# Fitting an antibody to an acidic patch on a phage gp36-like protein

How do you hold on to a patch of protein that is rich in carboxylates? Acidic side chains are comfortable in water, and a binder that covers them must offer hydrogen bonds or positive charge in return. It must also accommodate the greasy side chains and exposed backbone next door. That was the problem posed by our target, a phage gp36-like protein from Sporomusaceae, and our binder was an antibody Fv. Nothing here was measured experimentally: the structures and the effects on binding were all computational predictions.

The target sequence, possibly a single domain of the protein: MIYCFIDDIRDELLKKLVTEDDLQEAGNEIDDLARSLNVNPAKIPNPAPNTVKKLAAALTLTITARNSSLMNASGDGEDAYEKKRQVWAKEVDRLSRMITPELLLGGNPPEKRRFPMTVEMKRA

The starting antibody: VH: EVQLVESGGGLVQPGGSLRLSCAASGFTFSRYTMNWVRQAPGKGLEWVSYIKSRGGTTYYADSVKGRFTISRDNAKNSLYLQMNSLRAEDTAVYYCARNQMEYSGGPAFGHWGQGTLVTVSS VL: DIQLTQSPSSLSASVGDRVTITCQASQDIDDALNWYQQKPGKAPKLLIYDATTLQTGVPSRFSGSGSGTDFTFTISSLQPEDIATYYCQQGSDKEPLTFGGGTKVEIK

Predicted complex (target, then binder):
């Protein structure tokens, strides 16, 4: 599924290069992540939760930068897209570590660490 | 303004071939999945084929698989449908349609051409 | 291969009436259902995508609901310019797409 739109994208250079294929590929990565956490992607809200939208945008920009990183005829300075890919790939890593089943289903991001609570989990 | 203009329709005999074109303007063509959708006279819409924005991935309806080939030339902002081994049931208006990027679950066709008529008759 | 069954195939209603059209998918498609309007001699026009989201510029009297297999398209107050045939459509980026059979809407 597609989890972010062009208007969600904050890199104005890469935004002009984003294709529908890039949005779909990013969505497929999120679907795979959800399945790895035993979450049915169809249960992810539309619009997607904010952290999921941010991850989708970072994935999209990583993919767009990768696909725009062409062999250069000019030589030096040629990997501006590769530099952007590296920046967005680090953001993907950061955001991916925040993803939990609760967050995928519209929950809040995990709280910062606090004293442990005794928790009695109810079956849902 | 987004514009899609189909051409290449006409009268052809069964077993013949025809090549349809769709000229795109007013948007960055290479960013979008493109489709052919047909409508037989007095009948409903039938999706025929699509080609993804970077050109490597194509899909076809079973009714045309093996006979029709979708292609695109992103440098010319053009979409094509090569139709071979034409049959009477291929008689239809053929529309060029562009996916929109605003969807979550299922591709939606936000822009359409006005269509070109293909008539397959002996 | 997903089949879409639209009902009814045609209907007549008066201006101001509430019109309801249904689309049933042969399997669960979540919210991956779109609605189109086609006037005679014209190309189709997208009205609703993702089952419920109104396309930009489409009047608010049009609405969609449903998920899974059962979907509904509603015109809350039929207007003369709404005479058309309406189609549901489903698909994904990995599979063939399909249209429903269409529903012709006429004014009494």
């Amino acid at each position: 599924m597609i989890y972010c739109f062009i208007d969600d994208i904050r890199d104005e250079l890469l935004k002009k290069l984003v294709t529908e294929d890039d949005l779909q590929e990013a969505g497929n990565e999120i679907d795979d992540l959800a399945r790895s956490l035993n979450v049915n992607p169809a249960k992810i809200p539309n619009p997607a939760p904010n952290t999921v939208k941010k991850l989708a945008a970072a994935l999209t920009l990583t993919i767009t930068a990768r696909n725009s990183s062409l062999m250069n005829a000019s030589g030096d300075g040629e990997d501006a897209y590769e530099k952007k890919r590296q920046v967005w790939a680090k953001e993907v890593d950061r955001l991916s570590r925040m993803i939990t089943p609760e967050l995928l289903l519209g929950g809040n991001p995990p709280e910062k660490r606090r004293f442990p609570m005794t928790v009695e989990m109810k079956r849902a | 303004e987004v514009q899609l203009v189909e051409s290449g329709g006409g009268l052809v005999q069964p077993g013949g071939s025809l090549r349809l074109s769709c000229a795109a303007s007013g948007f960055t063509f290479s960013r979008y999945t493109m489709n052919w959708v047909r409508q037989a006279p007095g009948k409903g819409l039938e999706w025929v084929s699509y080609i993804k924005s970077r050109g490597g991935t194509t899909y076809y309806a079973d009714s045309v698989k093996g006979r029709f080939t979708i292609s695109r030339d992103n440098a010319k902002n053009s979409l094509y449908l090569q139709m071979n081994s034409l049959r009477a049931e291929d008689t239809a208006v053929y529309y060029c349609a562009r996916n929109q990027m605003e969807y979550s679950g299922g591709p939606a066709f936000g822009h359409w051409g006005q269509g070109t008529l293909v008539t397959v008759s002996s | 291969d997903i089949q879409l069954t639209q009902s009814p195939s045609s209907l007549s209603a008066s201006v101001g009436d509430r019109v309801t059209i249904t689309c049933q998918a042969s399997q669960d498609i979540d919210d991956a259902l779109n609605w189109y309007q086609q006037k005679p001699g014209k190309a189709p026009k997208l009205l609703i995508y993702d089952a419920t989201t109104l396309q930009t510029g489409v009047p608010s009297r049009f609405s969609g609901s449903g998920s899974g297999t059962d979907f509904t398209f509603t015109i809350s107050s039929l207007q003369p310019e709404d005479i058309a045939t309406y189609y549901c459509q489903q698909g994904s980026d990995k599979e063939p797409l399909t249209f429903g059979g269409g529903t012709k809407v006429e004014i009494k």

Heavy-chain residues carry the prefix H:, light-chain residues L:, and target residues none. Numbering runs sequentially along each chain and follows no antibody scheme.

At the start, heavy-chain loops surrounded the helical stretch Glu20, Asp21 and Asp22, with CDR-H3 reaching across to Ile2. The light chain met Gln24, Ala42 and Asn46. Each step made one or two swaps in the best design so far, which we will call the parent, and was judged against it.

## Step 1: L:D30I and L:D50T

Together, L:D30I and L:D50T scored far below the parent. L:Asp30 in CDR-L1 had rested against Ala42, and L:Asp50 in CDR-L2 had hydrogen-bonded to Asn46. A shorter threonine might have failed to reach that amide, but the variant had no reliable pose, so we could neither inspect new contacts nor divide the blame.

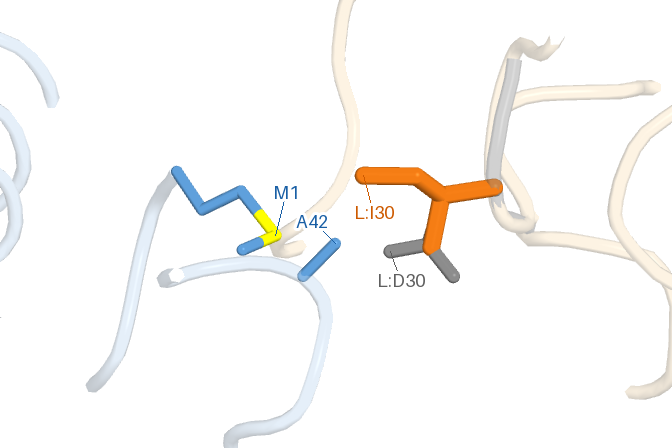
L:D30I near Met1 and Ala42, with the variant laid onto the earlier pose, the old side chain gray, the new one orange and target residues blue. Dashes in these pictures mark polar contacts in a single prediction; only those that persist from model to model count as bonds in the text.

## Step 2: H:G105R

The single swap H:G105R was predicted to boost binding. Glycine at this CDR-H3 position had only grazed Met1. Arginine lay against Met1 and hydrogen-bonded to the backbone of Ile44. It plausibly suited the spot because its long stem can pack while its tip donates to a carbonyl. This design became the parent.

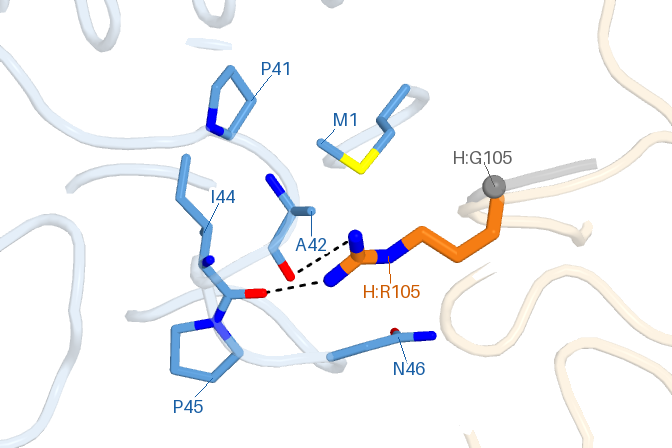
H:G105R with Met1, Ile44 and neighboring target residues.

## Step 3: H:S53I and L:D93S

Combining H:S53I with L:D93S ranked far worse. In CDR-H2, H:Ser53 had hydrogen-bonded to Asp21 through both backbone and side chain. Isoleucine merely leaned on Glu20 and Asp21, and the backbone bond from H:Arg54 to Asp21 disappeared too. In CDR-L3, serine gave up the contact L:Asp93 had made with Gln24. Putting hydrocarbon against carboxylates was a likely cost, though the swaps were not separated.

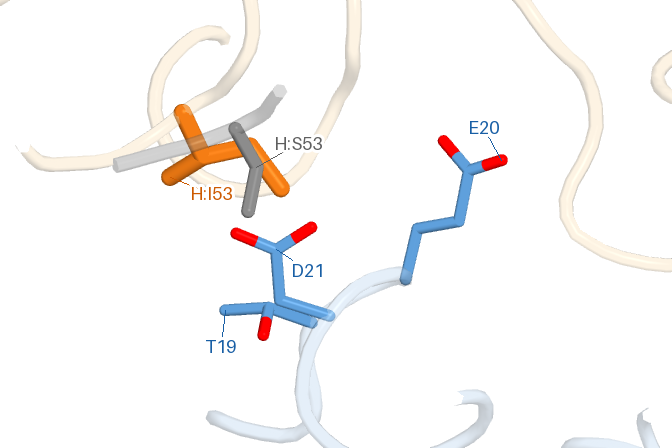
H:S53I beside Thr19, Glu20 and Asp21.

## Step 4: H:S104H and H:R105K

With H:S104H and H:R105K, the design scored about level with the parent, which we kept. Histidine preserved the backbone-to-backbone bond with Ile2 and packed against Met1 and Asn46, but lacked serine's side-chain bonds to the Ile2 backbone and Asn46. Lysine still touched Met1, without bonding to Ile44. Elsewhere, L:Asp50 lost its bond to Asn46, while H:Glu102 settled against Phe5, near the like charge of Asp7. New packing may have offset the lost bonds.

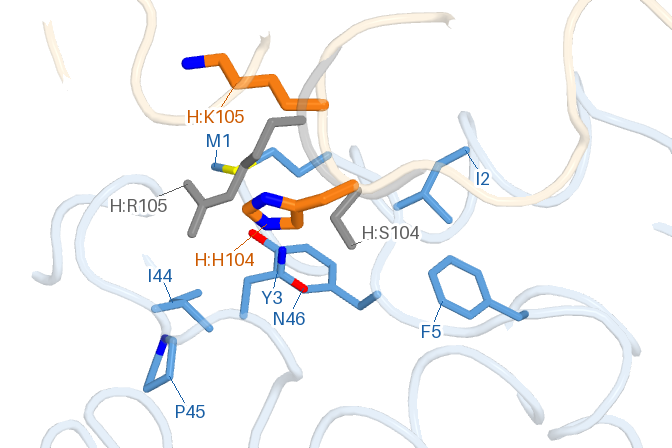
H:S104H and H:R105K among Met1, Ile2, Ile44 and Asn46.

## Step 5: H:R31D and H:Y103F

The pair H:R31D and H:Y103F was expected to reduce affinity sharply. H:Arg31 in CDR-H1 had donated hydrogen bonds to the backbone of Lys15 and Val18, something aspartate's carboxylate cannot do. H:Tyr103 in CDR-H3 had bonded to Glu20 and Gln24, and phenylalanine lacks the necessary hydroxyl. No trustworthy pose emerged, and either loss could have mattered.

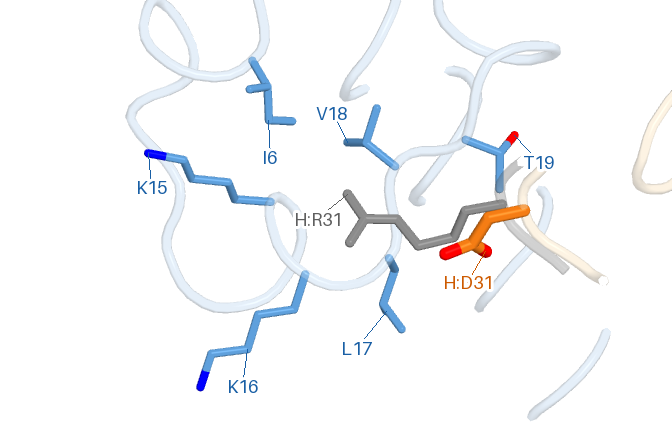
H:R31D near Lys15, Val18 and Thr19.

## Step 6: H:R105L

On its own, H:R105L ranked worse. Leucine kept the packing against Met1 but could not bond to the Ile44 backbone. H:Ser104 gained contact with Met1 yet lost its side-chain bond to Ile2, and L:Asp50 let go of Asn46. Since lysine had been tolerated alongside H:S104H, this position seemed to prefer a long, positively charged side chain to a purely greasy one.

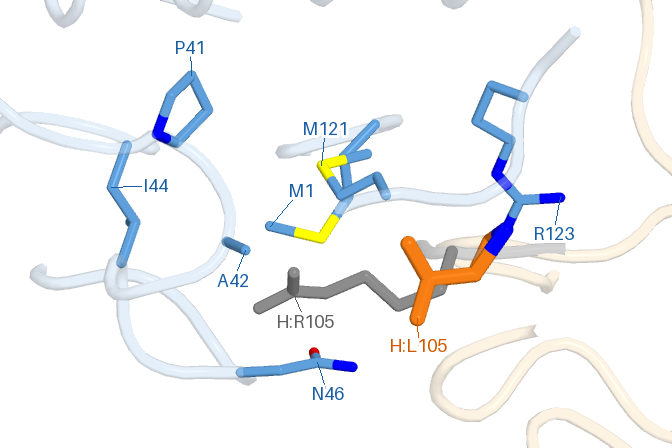
H:R105L with Met1, Ile44 and Asn46.

## Step 7: H:T33A and L:D31L

Next came H:T33A with L:D31L, which scored below the parent. Alanine in CDR-H1 retained the backbone bond to Glu20 but not the one from threonine's hydroxyl. L:Asp31 had no stable contact in this parent, and leucine only brushed Asn46. The H:Ser104 side-chain bond to Ile2 and the L:Asp93 contact with Gln24 also went. Depriving Glu20 of a donor was one reasonable explanation.

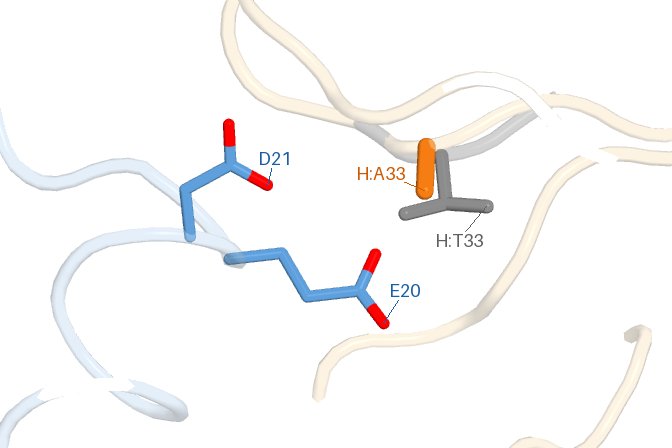
H:T33A next to Glu20 and Asp21.

## Step 8: H:S53I and H:Y103K

Pairing H:S53I with H:Y103K was predicted to diminish binding greatly. The swaps removed the serine hydroxyl that had served Asp21 and the tyrosine that had spanned Ile2, Glu20 and Gln24. The complex could not be modelled with confidence, but adding positive charge near the acids evidently did not make up for the other changes.

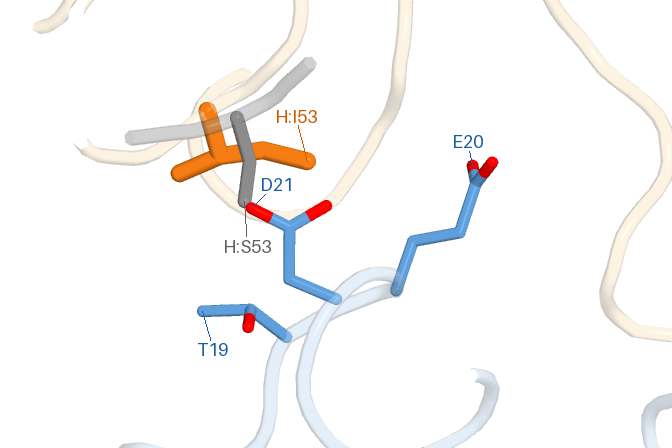
H:S53I near Thr19, Glu20 and Asp21.

## Step 9: H:Q100T and L:D30N

The design carrying H:Q100T and L:D30N scored above the parent. Threonine in CDR-H3, like glutamine before it, scarcely met Glu20. L:Asn30, however, turned simple contact with Ala42 into a hydrogen bond to its backbone, and H:Arg54 gained a salt bridge with Asp21. An amide can donate to a carbonyl where a carboxylate cannot, which may have helped, although neither swap was tested alone. Both were carried forward.

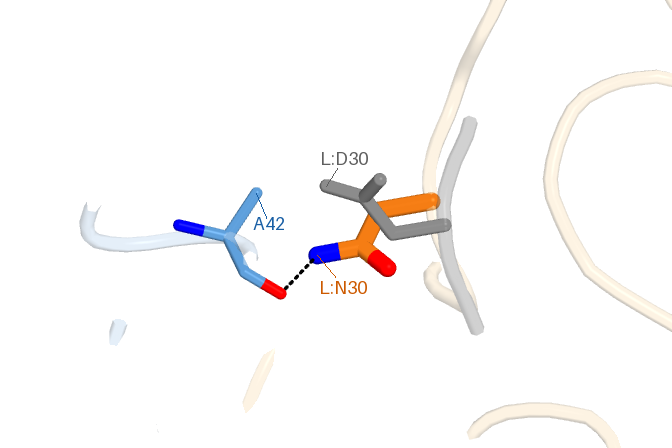
L:D30N beside Ala42.

## Step 10: H:S53G and H:R54F

Making H:S53G and H:R54F together ranked far worse. These CDR-H2 neighbors had supplied hydrogen bonds to Asp21 and, through the arginine, salt bridges with Asp21 and Asp22. Glycine and phenylalanine offer neither hydroxyl nor charge. No dependable pose remained, consistent with these acids needing polar partners.

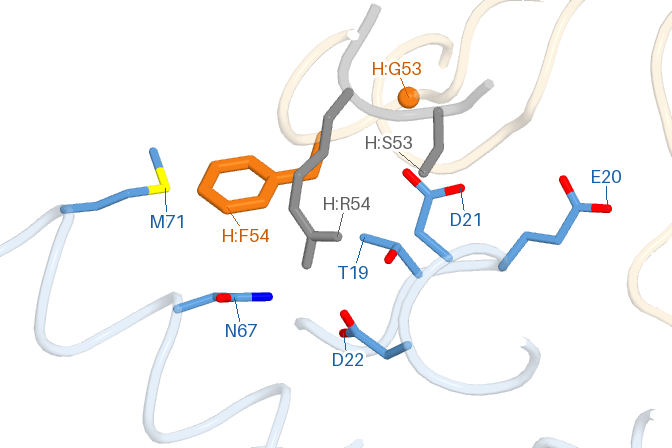
H:S53G and H:R54F near Asp21, Asp22 and Asn67.

## Step 11: L:D31S

The lone swap L:D31S was expected to reduce affinity. In this parent, L:Asp31 hydrogen-bonded to Asn46, whereas serine made no lasting contact. CDR-H3 changed as well: H:Tyr103 left Ile2 and Glu20 for Tyr3 and Cys4, and H:Glu102 met Phe5. The aspartate may therefore have helped position the wider interface, even though its own bond came and went between designs.

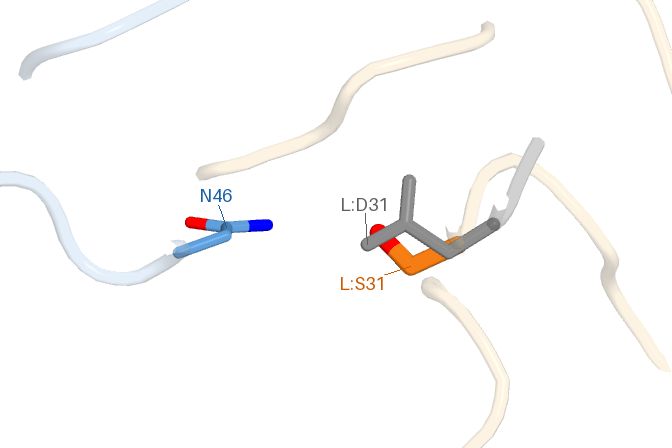
L:D31S beside Asn46.

## Step 12: H:F29L and L:Q55H

Together, H:F29L and L:Q55H were expected to enhance affinity. Neither position, in CDR-H1 and CDR-L2 respectively, touched the target steadily before or after. H:Arg31 gained a bond to the Lys16 backbone and H:Ser53 one to the Asp21 backbone, while H:Arg54 lost its salt bridge with Asp21. A subtle adjustment of the loops was possible, but the contacts did not clearly explain the gain. This became the new parent.

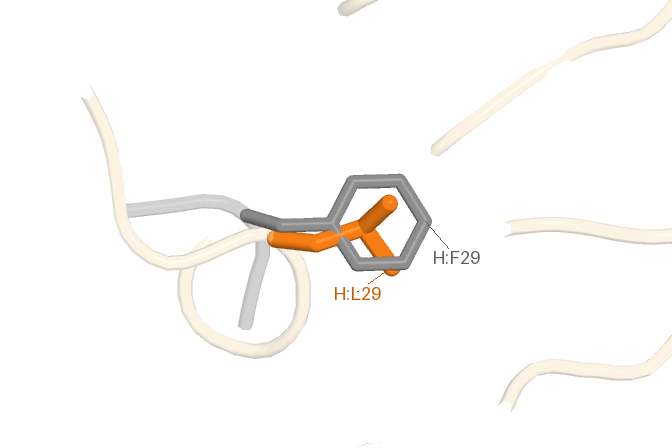
H:F29L, with no target residue close enough to be drawn.

## Step 13: H:Y103E and L:N30Y

The combination of H:Y103E and L:N30Y scored below the parent. Glutamate abandoned tyrosine's contacts with Ile2, Glu20 and Gln24 and only skimmed Phe5, perhaps repelled by Glu20. H:Ser104 lost its bonds to Ile2 and Asn46, while H:Arg105 took up contacts with Ile2, Tyr3 and Pro45. L:Tyr30 packed against Ala42, which asparagine had only just reached in this parent. Those gains apparently did not cover the losses.

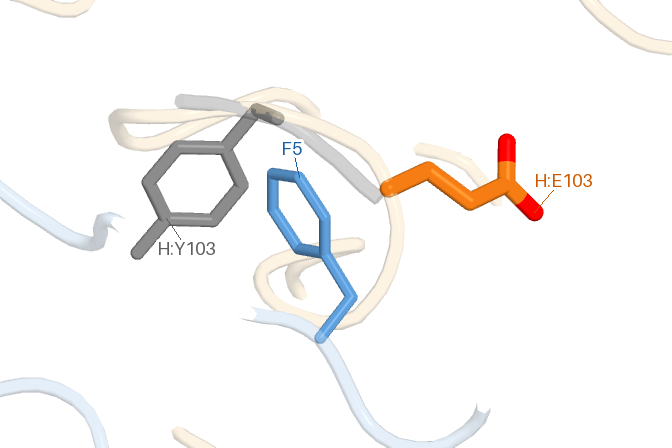
H:Y103E near Phe5, with the old binder laid onto the new pose.

## Step 14: H:R31N and H:K52S

Introducing H:R31N and H:K52S was predicted to diminish binding substantially. Asparagine kept only the backbone-to-backbone bond with Glu20, giving up arginine's bonds to Lys15, Lys16 and Val18. Serine in CDR-H2 hardly reached Asp21, against which lysine had packed. H:Arg54 found a bond to Thr19 and H:Thr33 packed against Glu20, but H:Met101 lost Thr19. Both swaps sacrificed reach and positive charge, and either loss could have contributed.

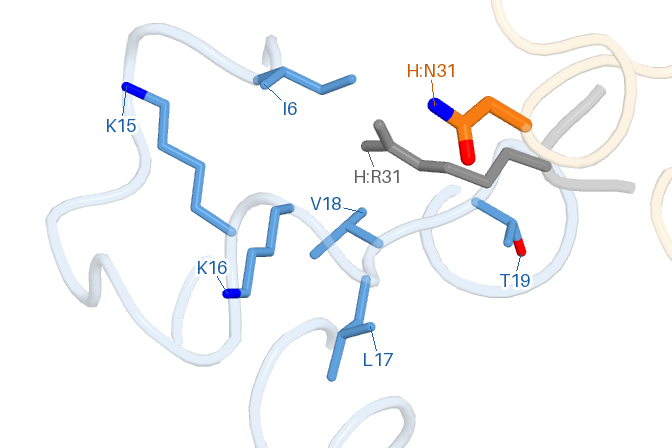
H:R31N near Lys15, Lys16, Val18 and Thr19.

## Step 15: H:Y32N

By itself, H:Y32N ranked far worse. Both tyrosine and asparagine made only glancing contact with Glu20, and the one loss was the H:Ser104 side-chain bond to the Ile2 backbone. That hardly accounted for so large a drop. The ring may have braced CDR-H1 between its bonding neighbors, H:Arg31 and H:Thr33.

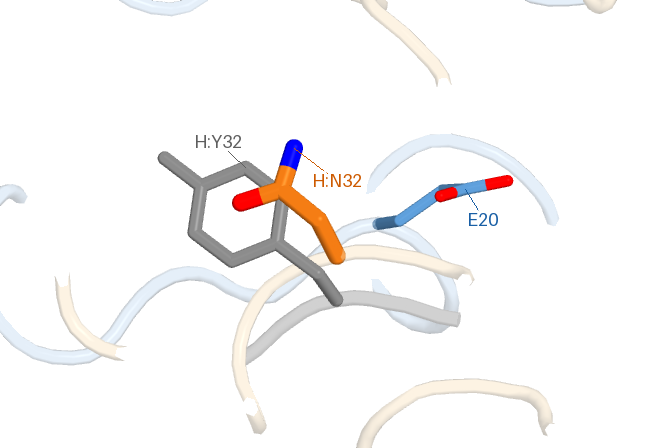
H:Y32N beside Glu20.

## Step 16: H:S53K and H:Y103G

With H:S53K and H:Y103G, the design scored far below the parent. Lysine lay against Thr19 and Asp21 and bonded to Asp21 through its backbone, but formed no salt bridge to replace serine's side-chain bonds. Glycine lost all of tyrosine's contacts and merely approached Phe5. H:Arg105 again picked up Ile2, Tyr3 and Pro45, while H:Arg31 lost its bond to Lys16, H:Arg54 left Asn67 and H:Met101 left Thr19. As in step 8, fit seemed to matter more than added charge.

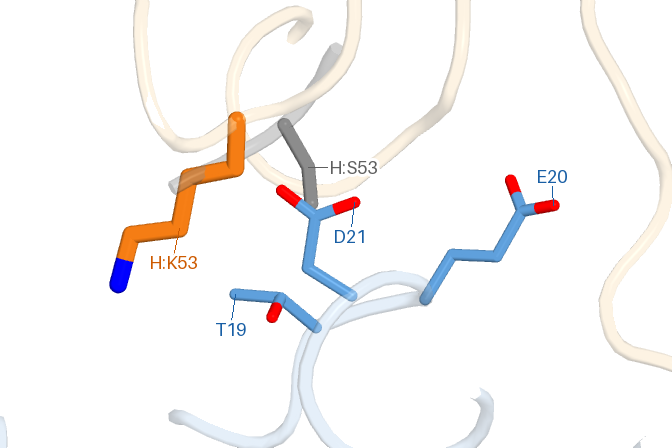
H:S53K beside Thr19, Glu20 and Asp21.

## The resulting design

The best design came from step 12 and carried H:F29L, H:Q100T, H:G105R, L:D30N and L:Q55H. It ranked far better than the start, with a confidently predicted interface.

Its sequence: VH: EVQLVESGGGLVQPGGSLRLSCAASGFTLSRYTMNWVRQAPGKGLEWVSYIKSRGGTTYYADSVKGRFTISRDNAKNSLYLQMNSLRAEDTAVYYCARNTMEYSRGPAFGHWGQGTLVTVSS VL: DIQLTQSPSSLSASVGDRVTITCQASQDINDALNWYQQKPGKAPKLLIYDATTLHTGVPSRFSGSGSGTDFTFTISSLQPEDIATYYCQQGSDKEPLTFGGGTKVEIK

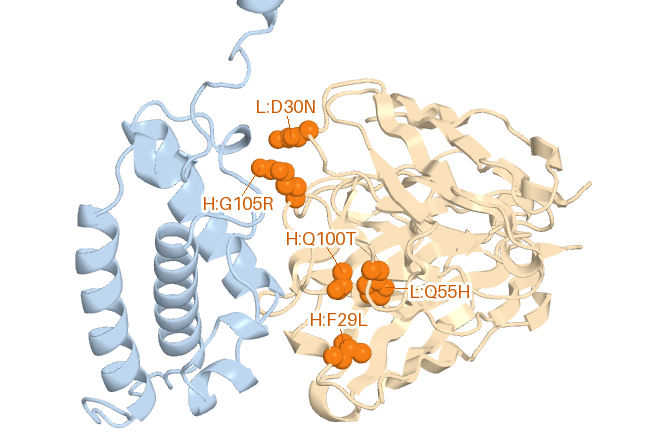
The whole final complex, with the target pale blue, the binder pale orange and side chains that differ from the start as orange spheres.

## What this target wants

Above all, the predictions favored well-placed hydrogen-bond donors around the acids. Glu20 was held by H:Thr33, H:Asn99 and H:Tyr103, with H:Met101 providing a flexible, greasy contact across Ile6, Thr19 and Leu23. Asp21 and Asp22 were served by a small hydroxyl at H:Ser53, flanked by the long, basic H:Lys52 and H:Arg54. Much of this evidence came from paired swaps, so individual contributions remained uncertain.

Exposed target backbone was the other theme. The favored designs used arginine at H:31 to reach Lys15, Lys16 and Val18, and at H:105 to reach Ile44 while covering Met1, with H:Ser104 pairing with Ile2. On the light chain, they kept aspartates at L:31 and L:50 near Asn46 and took an amide at L:30.

The predictions argued against trading these donors for hydrocarbon or acid, putting bulk at H:53, shortening the basic side chains, or replacing H:Tyr103. They also favored keeping the aromatic H:Tyr32, a reminder that a residue can matter while making little contact with the target.